Scientist: How does a minibinder grip a site made largely of loops, where aromatic rings sit among charged groups and exposed backbone? The target is a bacterial DUF2237 domain-containing protein.

Its sequence is: MANQKNVLGTTLKLCCGNTGYTREGFCYVPEGDIGNHSVCAIVSEEFLNYSLSRGNDLITPNPMYQFKGLKPGDKWCLCAMRWREALNMDVAPKIDLEATNEAALTIIPLETLQQFSYKN

The starting binder is: SKEEERELIRLQKEIISRFKNPERGKEFLFKVLFPPDIPPPIKDQIEILKEALKSGELKDWIKEDALQ

In silico complex, binder last:
Amino acid sequence: MANQKNVLGTTLKLCCGNTGYTREGFCYVPEGDIGNHSVCAIVSEEFLNYSLSRGNDLITPNPMYQFKGLKPGDKWCLCAMRWREALNMDVAPKIDLEATNEAALTIIPLETLQQFSYKN
Amino acid sequence: SKEEERELIRLQKEIISRFKNPERGKEFLFKVLFPPDIPPPIKDQIEILKEALKSGELKDWIKEDALQ
């Protein structure tokens, strides 16, 4: 159970109870996480529909992979490259910075992440 | 488990090592394991990669990579 850091340089906070590569609720990025699932995002309907169109179905439950499906307003640890792709198409969701692993910084500049900070 | 994590990493490295360009190997891994934001449990990832090592798809990707 590593105490990894968030993009602000502090201890990584919980994203959501069932998310993360390890399904422990934190956006931990262990060595084997080739997807870099570092970005704690608050998904929107627009992002979910865009993701579906890109072959990233986040709506349909998949019990085999311990996934219940997402609805707008849910939090999830996203692949950093998929979040960046959504940004380039103007559909990126807001981000919980304290719950976003510092590993995201290898893909996305801090300034960009800060512009999408979720404030509630 | 730690043992499963080590086996997963070993399989990832074995697959990547078959490519002339390691980045193409990572792309192959990404393609066979996802949709990208719902990573399978580690046990399932191990099984998927064991099957990928035997697959014609991997052979095709390696051939295309070598033509670069």

Colleague: It has to match both nonpolar and polar surfaces. All the structures and binding effects here are computed, and none is measured.

Scientist: Take D37T. The binder's loop residue Asp37 hydrogen-bonds to target Asn56, Trp76 and Cys79, and rests against Leu78.

Colleague: Predicted binding is reduced, so the starting design remains the running best. The mutant cannot be placed reliably on the target, leaving no contacts to explain why.

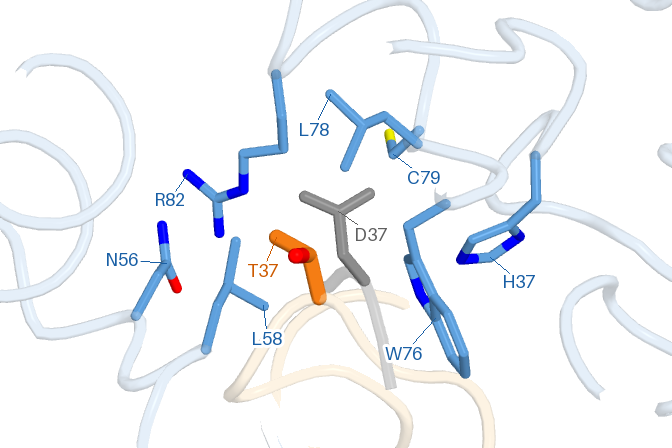
D37T near target Asn56, Trp76 and Cys79, with the old side chain gray, the new one orange and target residues blue. These views use one predicted model apiece and draw its polar contacts as dashes; only those that persist from model to model count as bonds in the text.

Scientist: What about I9V/P36T? Ile9, in the first helix, touches target Glu31 and Gly32, while Pro36, in the loop, meets target Asn56.

Colleague: This mutant ranks far higher and becomes the running best. Val9 keeps only Glu31. Thr36 keeps Asn56 and adds a backbone hydrogen bond to target Arg82, while binder Phe34 and Pro39 gain packing against target Tyr21 and Arg23, respectively. Removing proline may let the loop settle, but either change could be responsible.

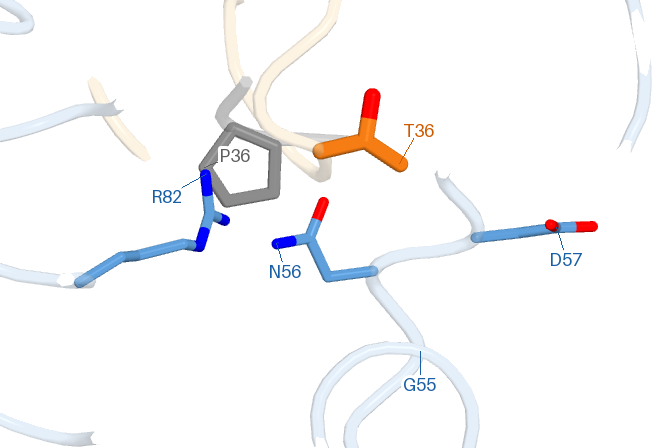
P36T beside target Asn56 and Arg82.

Scientist: And P39F? Pro39 lies against target Tyr21, Arg23 and His37, with a backbone hydrogen bond to Arg23.

Colleague: The modelled interface deteriorates sharply. Phe39 additionally reaches target Gly20, Trp76 and Cys77, but binder Asp37 loses packing against target Asn56, Leu58 and Arg82. The larger ring may win its contacts by displacing the loop.

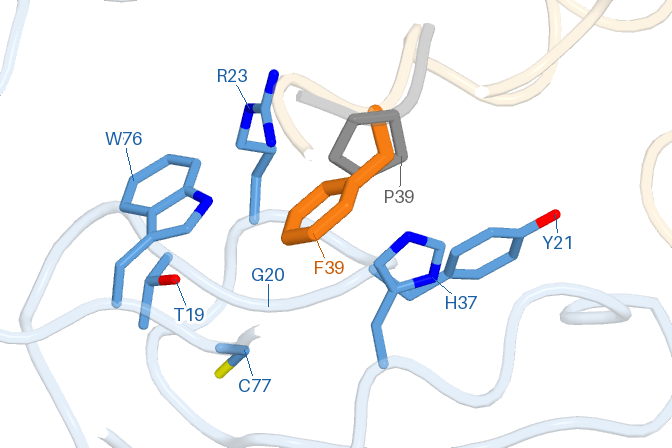
P39F among target Tyr21, Arg23, His37 and Trp76.

Scientist: How does L8D/F34L fare? Leu8, in the first helix, grazes target Tyr21 and Gly32. Phe34, in the loop, contacts target Tyr21, Ile34, Gly35 and His37, and its backbone bonds to Arg82.

Colleague: It ranks far lower. Asp8 only brushes Tyr21, and Leu34 loses Tyr21 and Gly35. The new charge, the missing ring or both could be to blame.

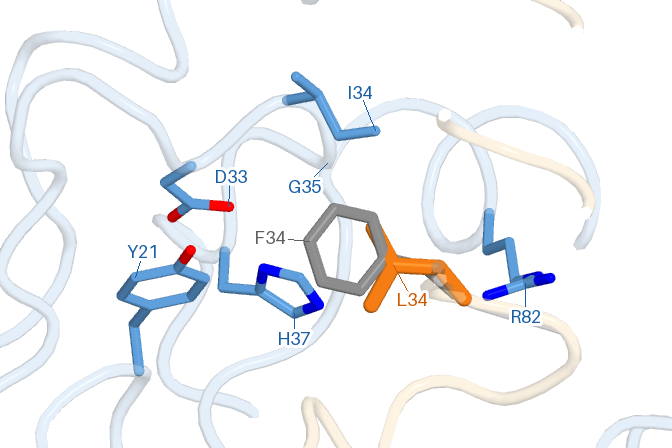
F34L with target Tyr21, Ile34 and His37.

Scientist: What of F30I, in the second helix? Phe30 touches target Gly35, Cys79, Met81 and Arg82.

Colleague: It is predicted to weaken binding. Ile30 meets only target Ile34, suggesting that a shorter, branched side chain cannot span the same patch.

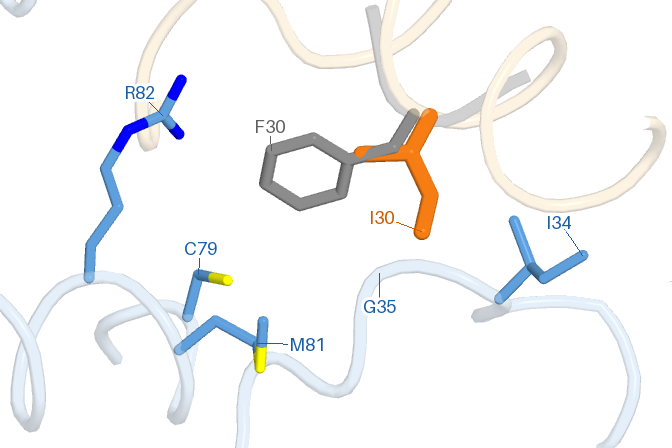
F30I near target Ile34, Gly35, Cys79 and Arg82.

Scientist: And F34L alone, replacing the ring that lies against target Tyr21, Ile34, Gly35 and His37?

Colleague: Predicted binding is greatly reduced, even without L8D. Leu34 retains target Ile34, His37 and the Arg82 bond but again loses Tyr21 and Gly35. Being hydrophobic seems insufficient without the ring's breadth.

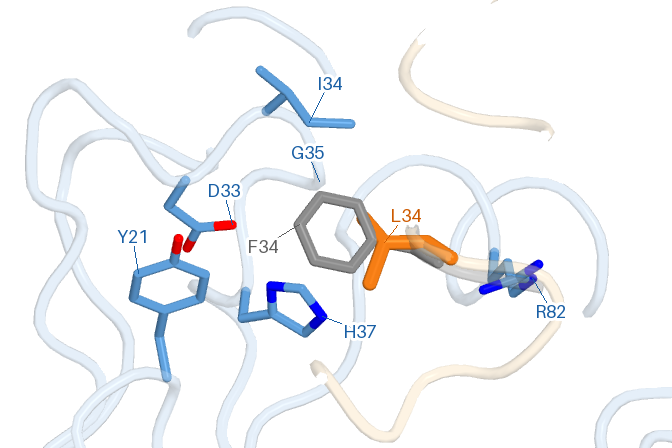
F34L beside target Tyr21, Gly35 and His37.

Scientist: What does L8H do, where leucine just skims target Tyr21 and Gly32?

Colleague: The mutant ranks lower. His8 settles against Gly32, so the contacts offer little explanation. Leucine may simply support the helix better.

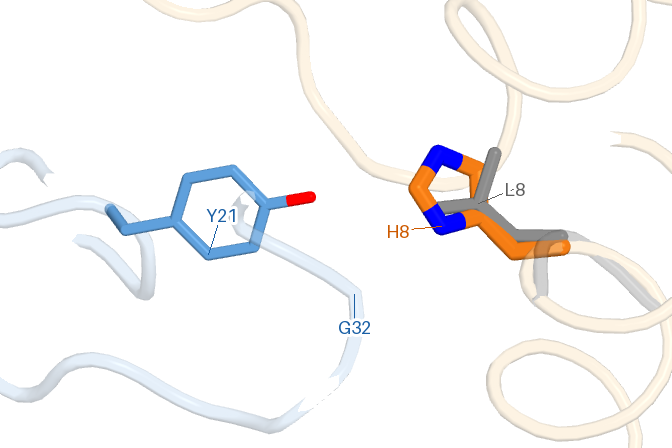
L8H near target Tyr21 and Gly32.

Scientist: Consider P41W. The loop's Pro41 touches only target Tyr65.

Colleague: The modelled interface improves, and P41W joins I9V/P36T in the running best. Trp41 keeps Tyr65, reaches target Arg23 and Gln66, and hydrogen-bonds to the backbone of target Met64. Indole offers a broad face and an NH donor, which apparently outweigh some packing lost by binder Asp37 and Pro39.

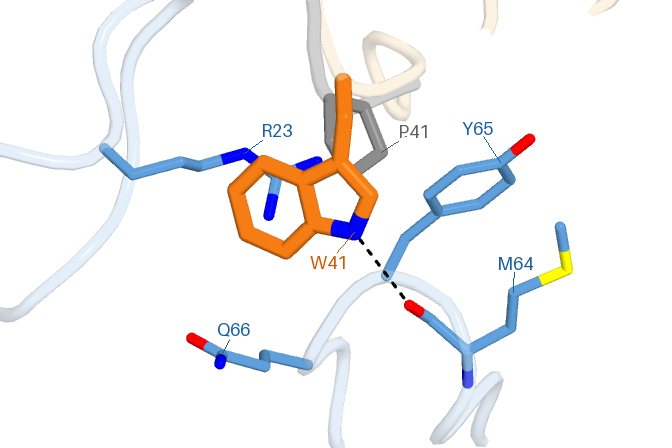
P41W with target Arg23, Met64, Tyr65 and Gln66.

Scientist: What about Q12Y/P35Y? Gln12, in the first helix, hydrogen-bonds to the backbone of target Gly32, and the loop backbone at Pro35 bonds to target Arg82.

Colleague: That pair ranks far lower. Both bonds survive, and Tyr12 adds packing against target Gly32 and Ile34. However, Arg82 loses its hydrogen bond to binder Thr36 and its salt bridge to binder Asp37. Those losses may outweigh the gains, though neither change can be singled out.

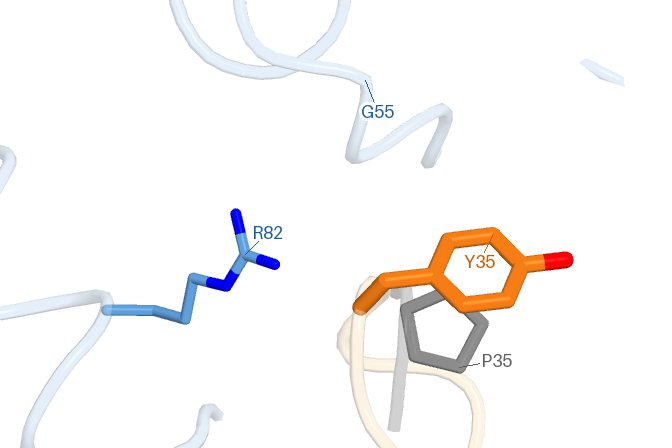
P35Y near target Gly55 and Arg82.

Scientist: And P39T? Pro39 now rests on target Tyr21 and His37, its backbone still bonded to Arg23.

Colleague: Predicted binding is reduced. Thr39 keeps these contacts and adds a hydrogen bond to Arg23, but binder Asp37 loses target Leu58. Proline's rigidity may be worth more than the added bond.

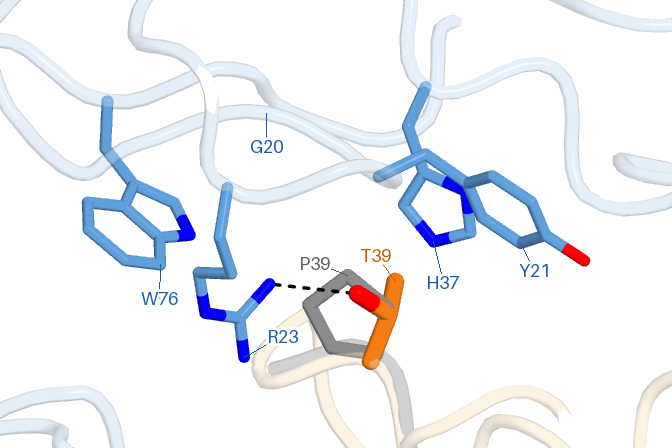
P39T among target Tyr21, Arg23 and His37.

Scientist: How about F30V/P39S? Phe30 currently covers target Gly35, Cys79 and Arg82, while Pro39 meets Tyr21, Arg23 and His37.

Colleague: The modelled interface deteriorates. Val30 touches only target Ile34, and Ser39 trades packing against target His37 for a hydrogen bond. Both resemble earlier unfavorable changes, so both may contribute.

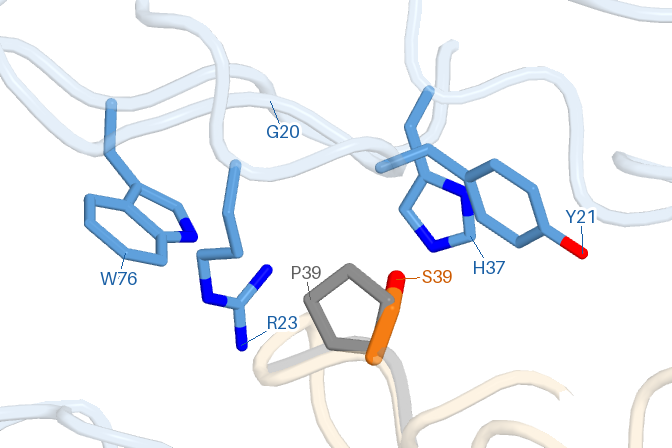
P39S beside target Tyr21, Arg23 and His37.

Scientist: What happens with V9W/I38Y? Val9 touches target Glu31, and the loop's Ile38 sits against target Tyr65 and Phe67.

Colleague: It is predicted to weaken binding greatly. Trp9 still meets only Glu31. Tyr38 adds target Asn62 and Trp76, but binder Thr36 loses its bond to target Arg82, and binder Asp37 loses target Leu58. Crowding in the loop is plausible, although Trp9 could share the blame.

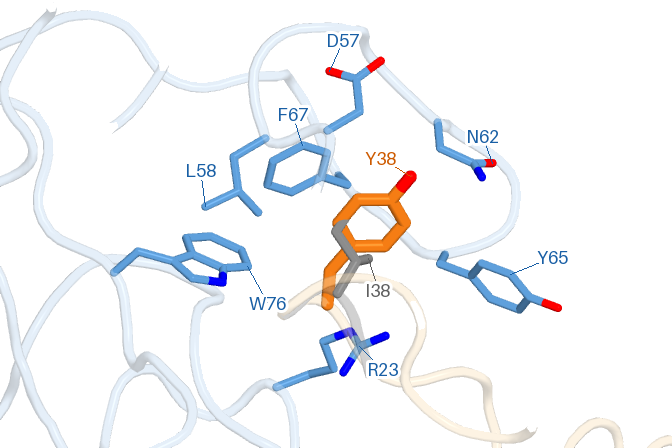
I38Y with target Asn62, Tyr65, Phe67 and Trp76.

Scientist: And I38W/P40Y? Both original loop residues touch target Tyr65, and Ile38 also meets Phe67.

Colleague: This mutant ranks far lower. Tyr40 keeps Tyr65, while Trp38 adds target Asn62 and a hydrogen bond to the backbone of target Asp57. Binder Thr36 and Asp37 again lose their Arg82 bond and Leu58 contact, respectively. Extra bulk, the loss of proline or both may distort the loop.

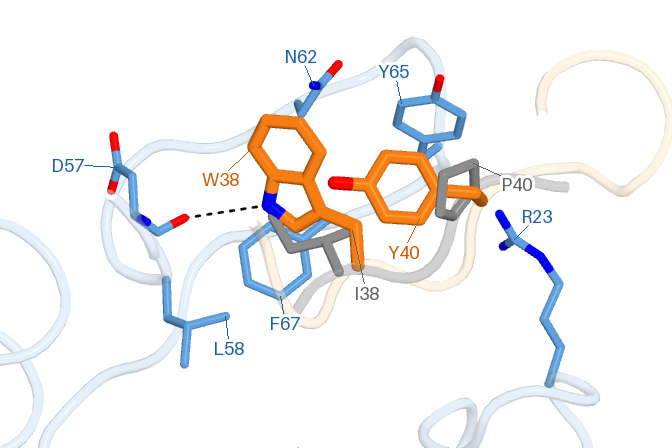
I38W/P40Y near target Asp57, Asn62, Tyr65 and Phe67.

Scientist: What does D37T do in the running best? Here Asp37 forms a salt bridge with target Arg82, hydrogen-bonds to Asn56, Trp76 and Cys79, and touches Leu58 and Leu78.

Colleague: Predicted binding is sharply reduced. Thr37 bonds to target His37 and Asn56 and still touches Leu78 and Cys79, but the salt bridge and the Trp76 and Cys79 bonds disappear. A neutral hydroxyl probably cannot replace a carboxylate that serves both arginine and backbone.

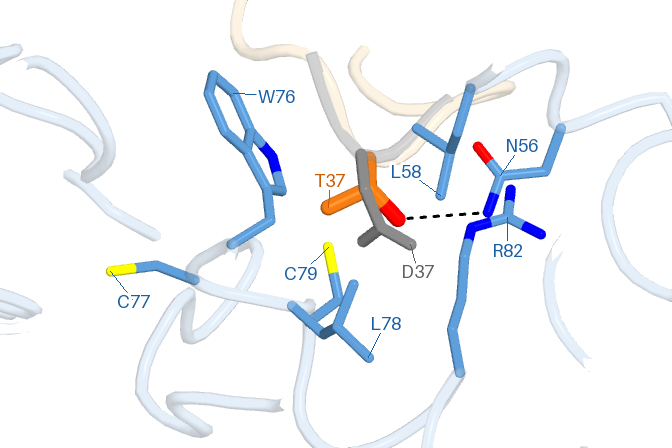
D37T among target Asn56, Trp76, Cys79 and Arg82.

Scientist: What about V9I, restoring isoleucine where valine touches target Glu31?

Colleague: Predicted binding is essentially unchanged, so Val9 stays. Ile9 regains target Gly32 to no clear benefit, which suggests that P36T accounts for the earlier paired gain.

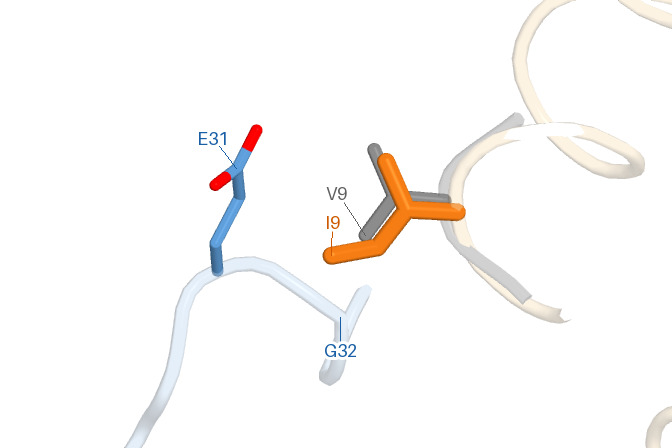
V9I beside target Glu31 and Gly32.

Scientist: And P40M, where proline leans on target Tyr65?

Colleague: The modelled interface deteriorates severely. Met40 keeps Tyr65 and binder Asp44 gains a hydrogen bond to it, but binder Pro39 loses target His37. Pro40 may help hold its neighbor in position.

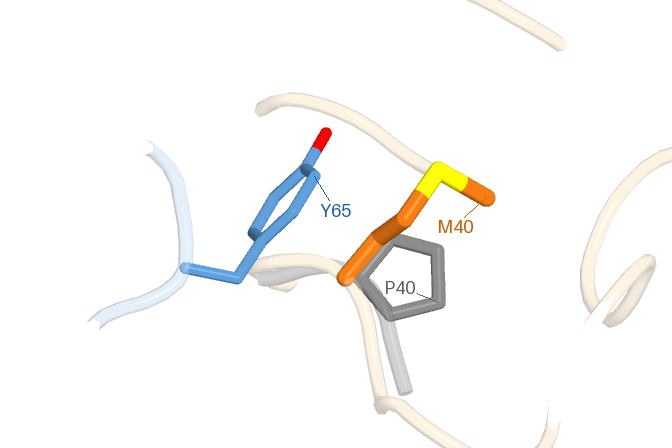
P40M beside target Tyr65.

Scientist: How does I38F fare, replacing the isoleucine against target Tyr65 and Phe67?

Colleague: It ranks far lower. Phe38 keeps both and adds target Asn62, but binder Thr36 loses its bond to target Arg82. Every mutant with an aromatic residue at position 38 shares that loss, suggesting that a ring here shifts the loop.

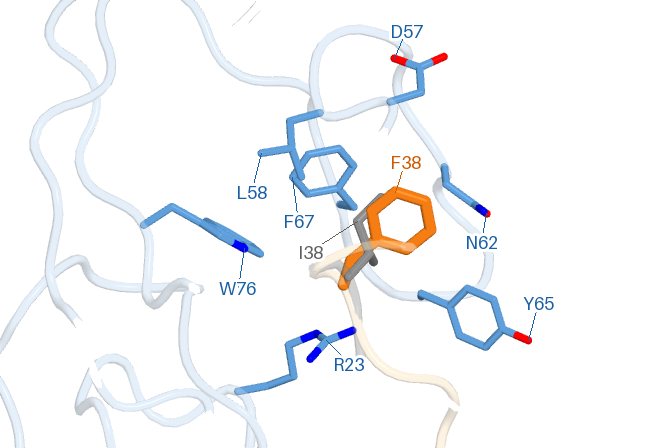
I38F with target Asn62, Tyr65 and Phe67.

Scientist: Which design is best overall?

Colleague: I9V/P36T/P41W, which ranks far higher than the start and has a confidently predicted interface.

Its sequence is: SKEEERELVRLQKEIISRFKNPERGKEFLFKVLFPTDIPPWIKDQIEILKEALKSGELKDWIKEDALQ

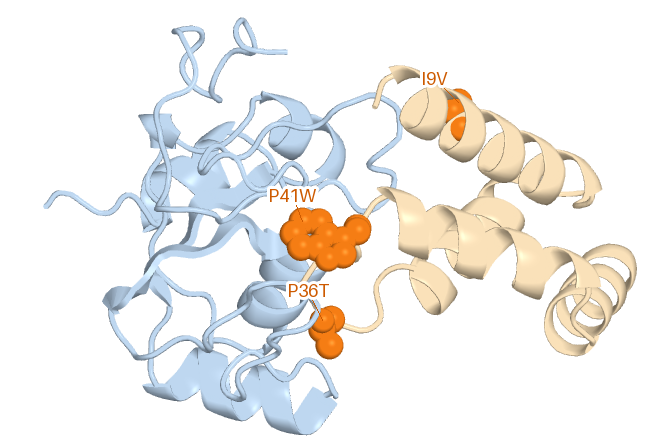
The final complex, with the target pale blue, the binder pale orange and the I9V/P36T/P41W side chains as orange spheres.

Scientist: So what does this target want from a binder?

Colleague: The predictions favor a closely fitted loop from binder position 34 to 41. Asp37 supplies a carboxylate for target Arg82 and the Cys79 backbone, with Thr36 apparently helping to engage the same arginine. Binder positions 30 and 34 prefer phenylalanine to smaller aliphatic side chains, 38 prefers isoleucine to aromatics, and 39 and 40 prefer proline. Position 41 has room for tryptophan beside target Met64 and Tyr65, while position 9 accepts valine or isoleucine.

The predictions argue against removing the charge at 37, shrinking those phenylalanines or adding bulk at 38 through 40. In these models, new contacts often fail to pay for disturbing the loop's existing ones.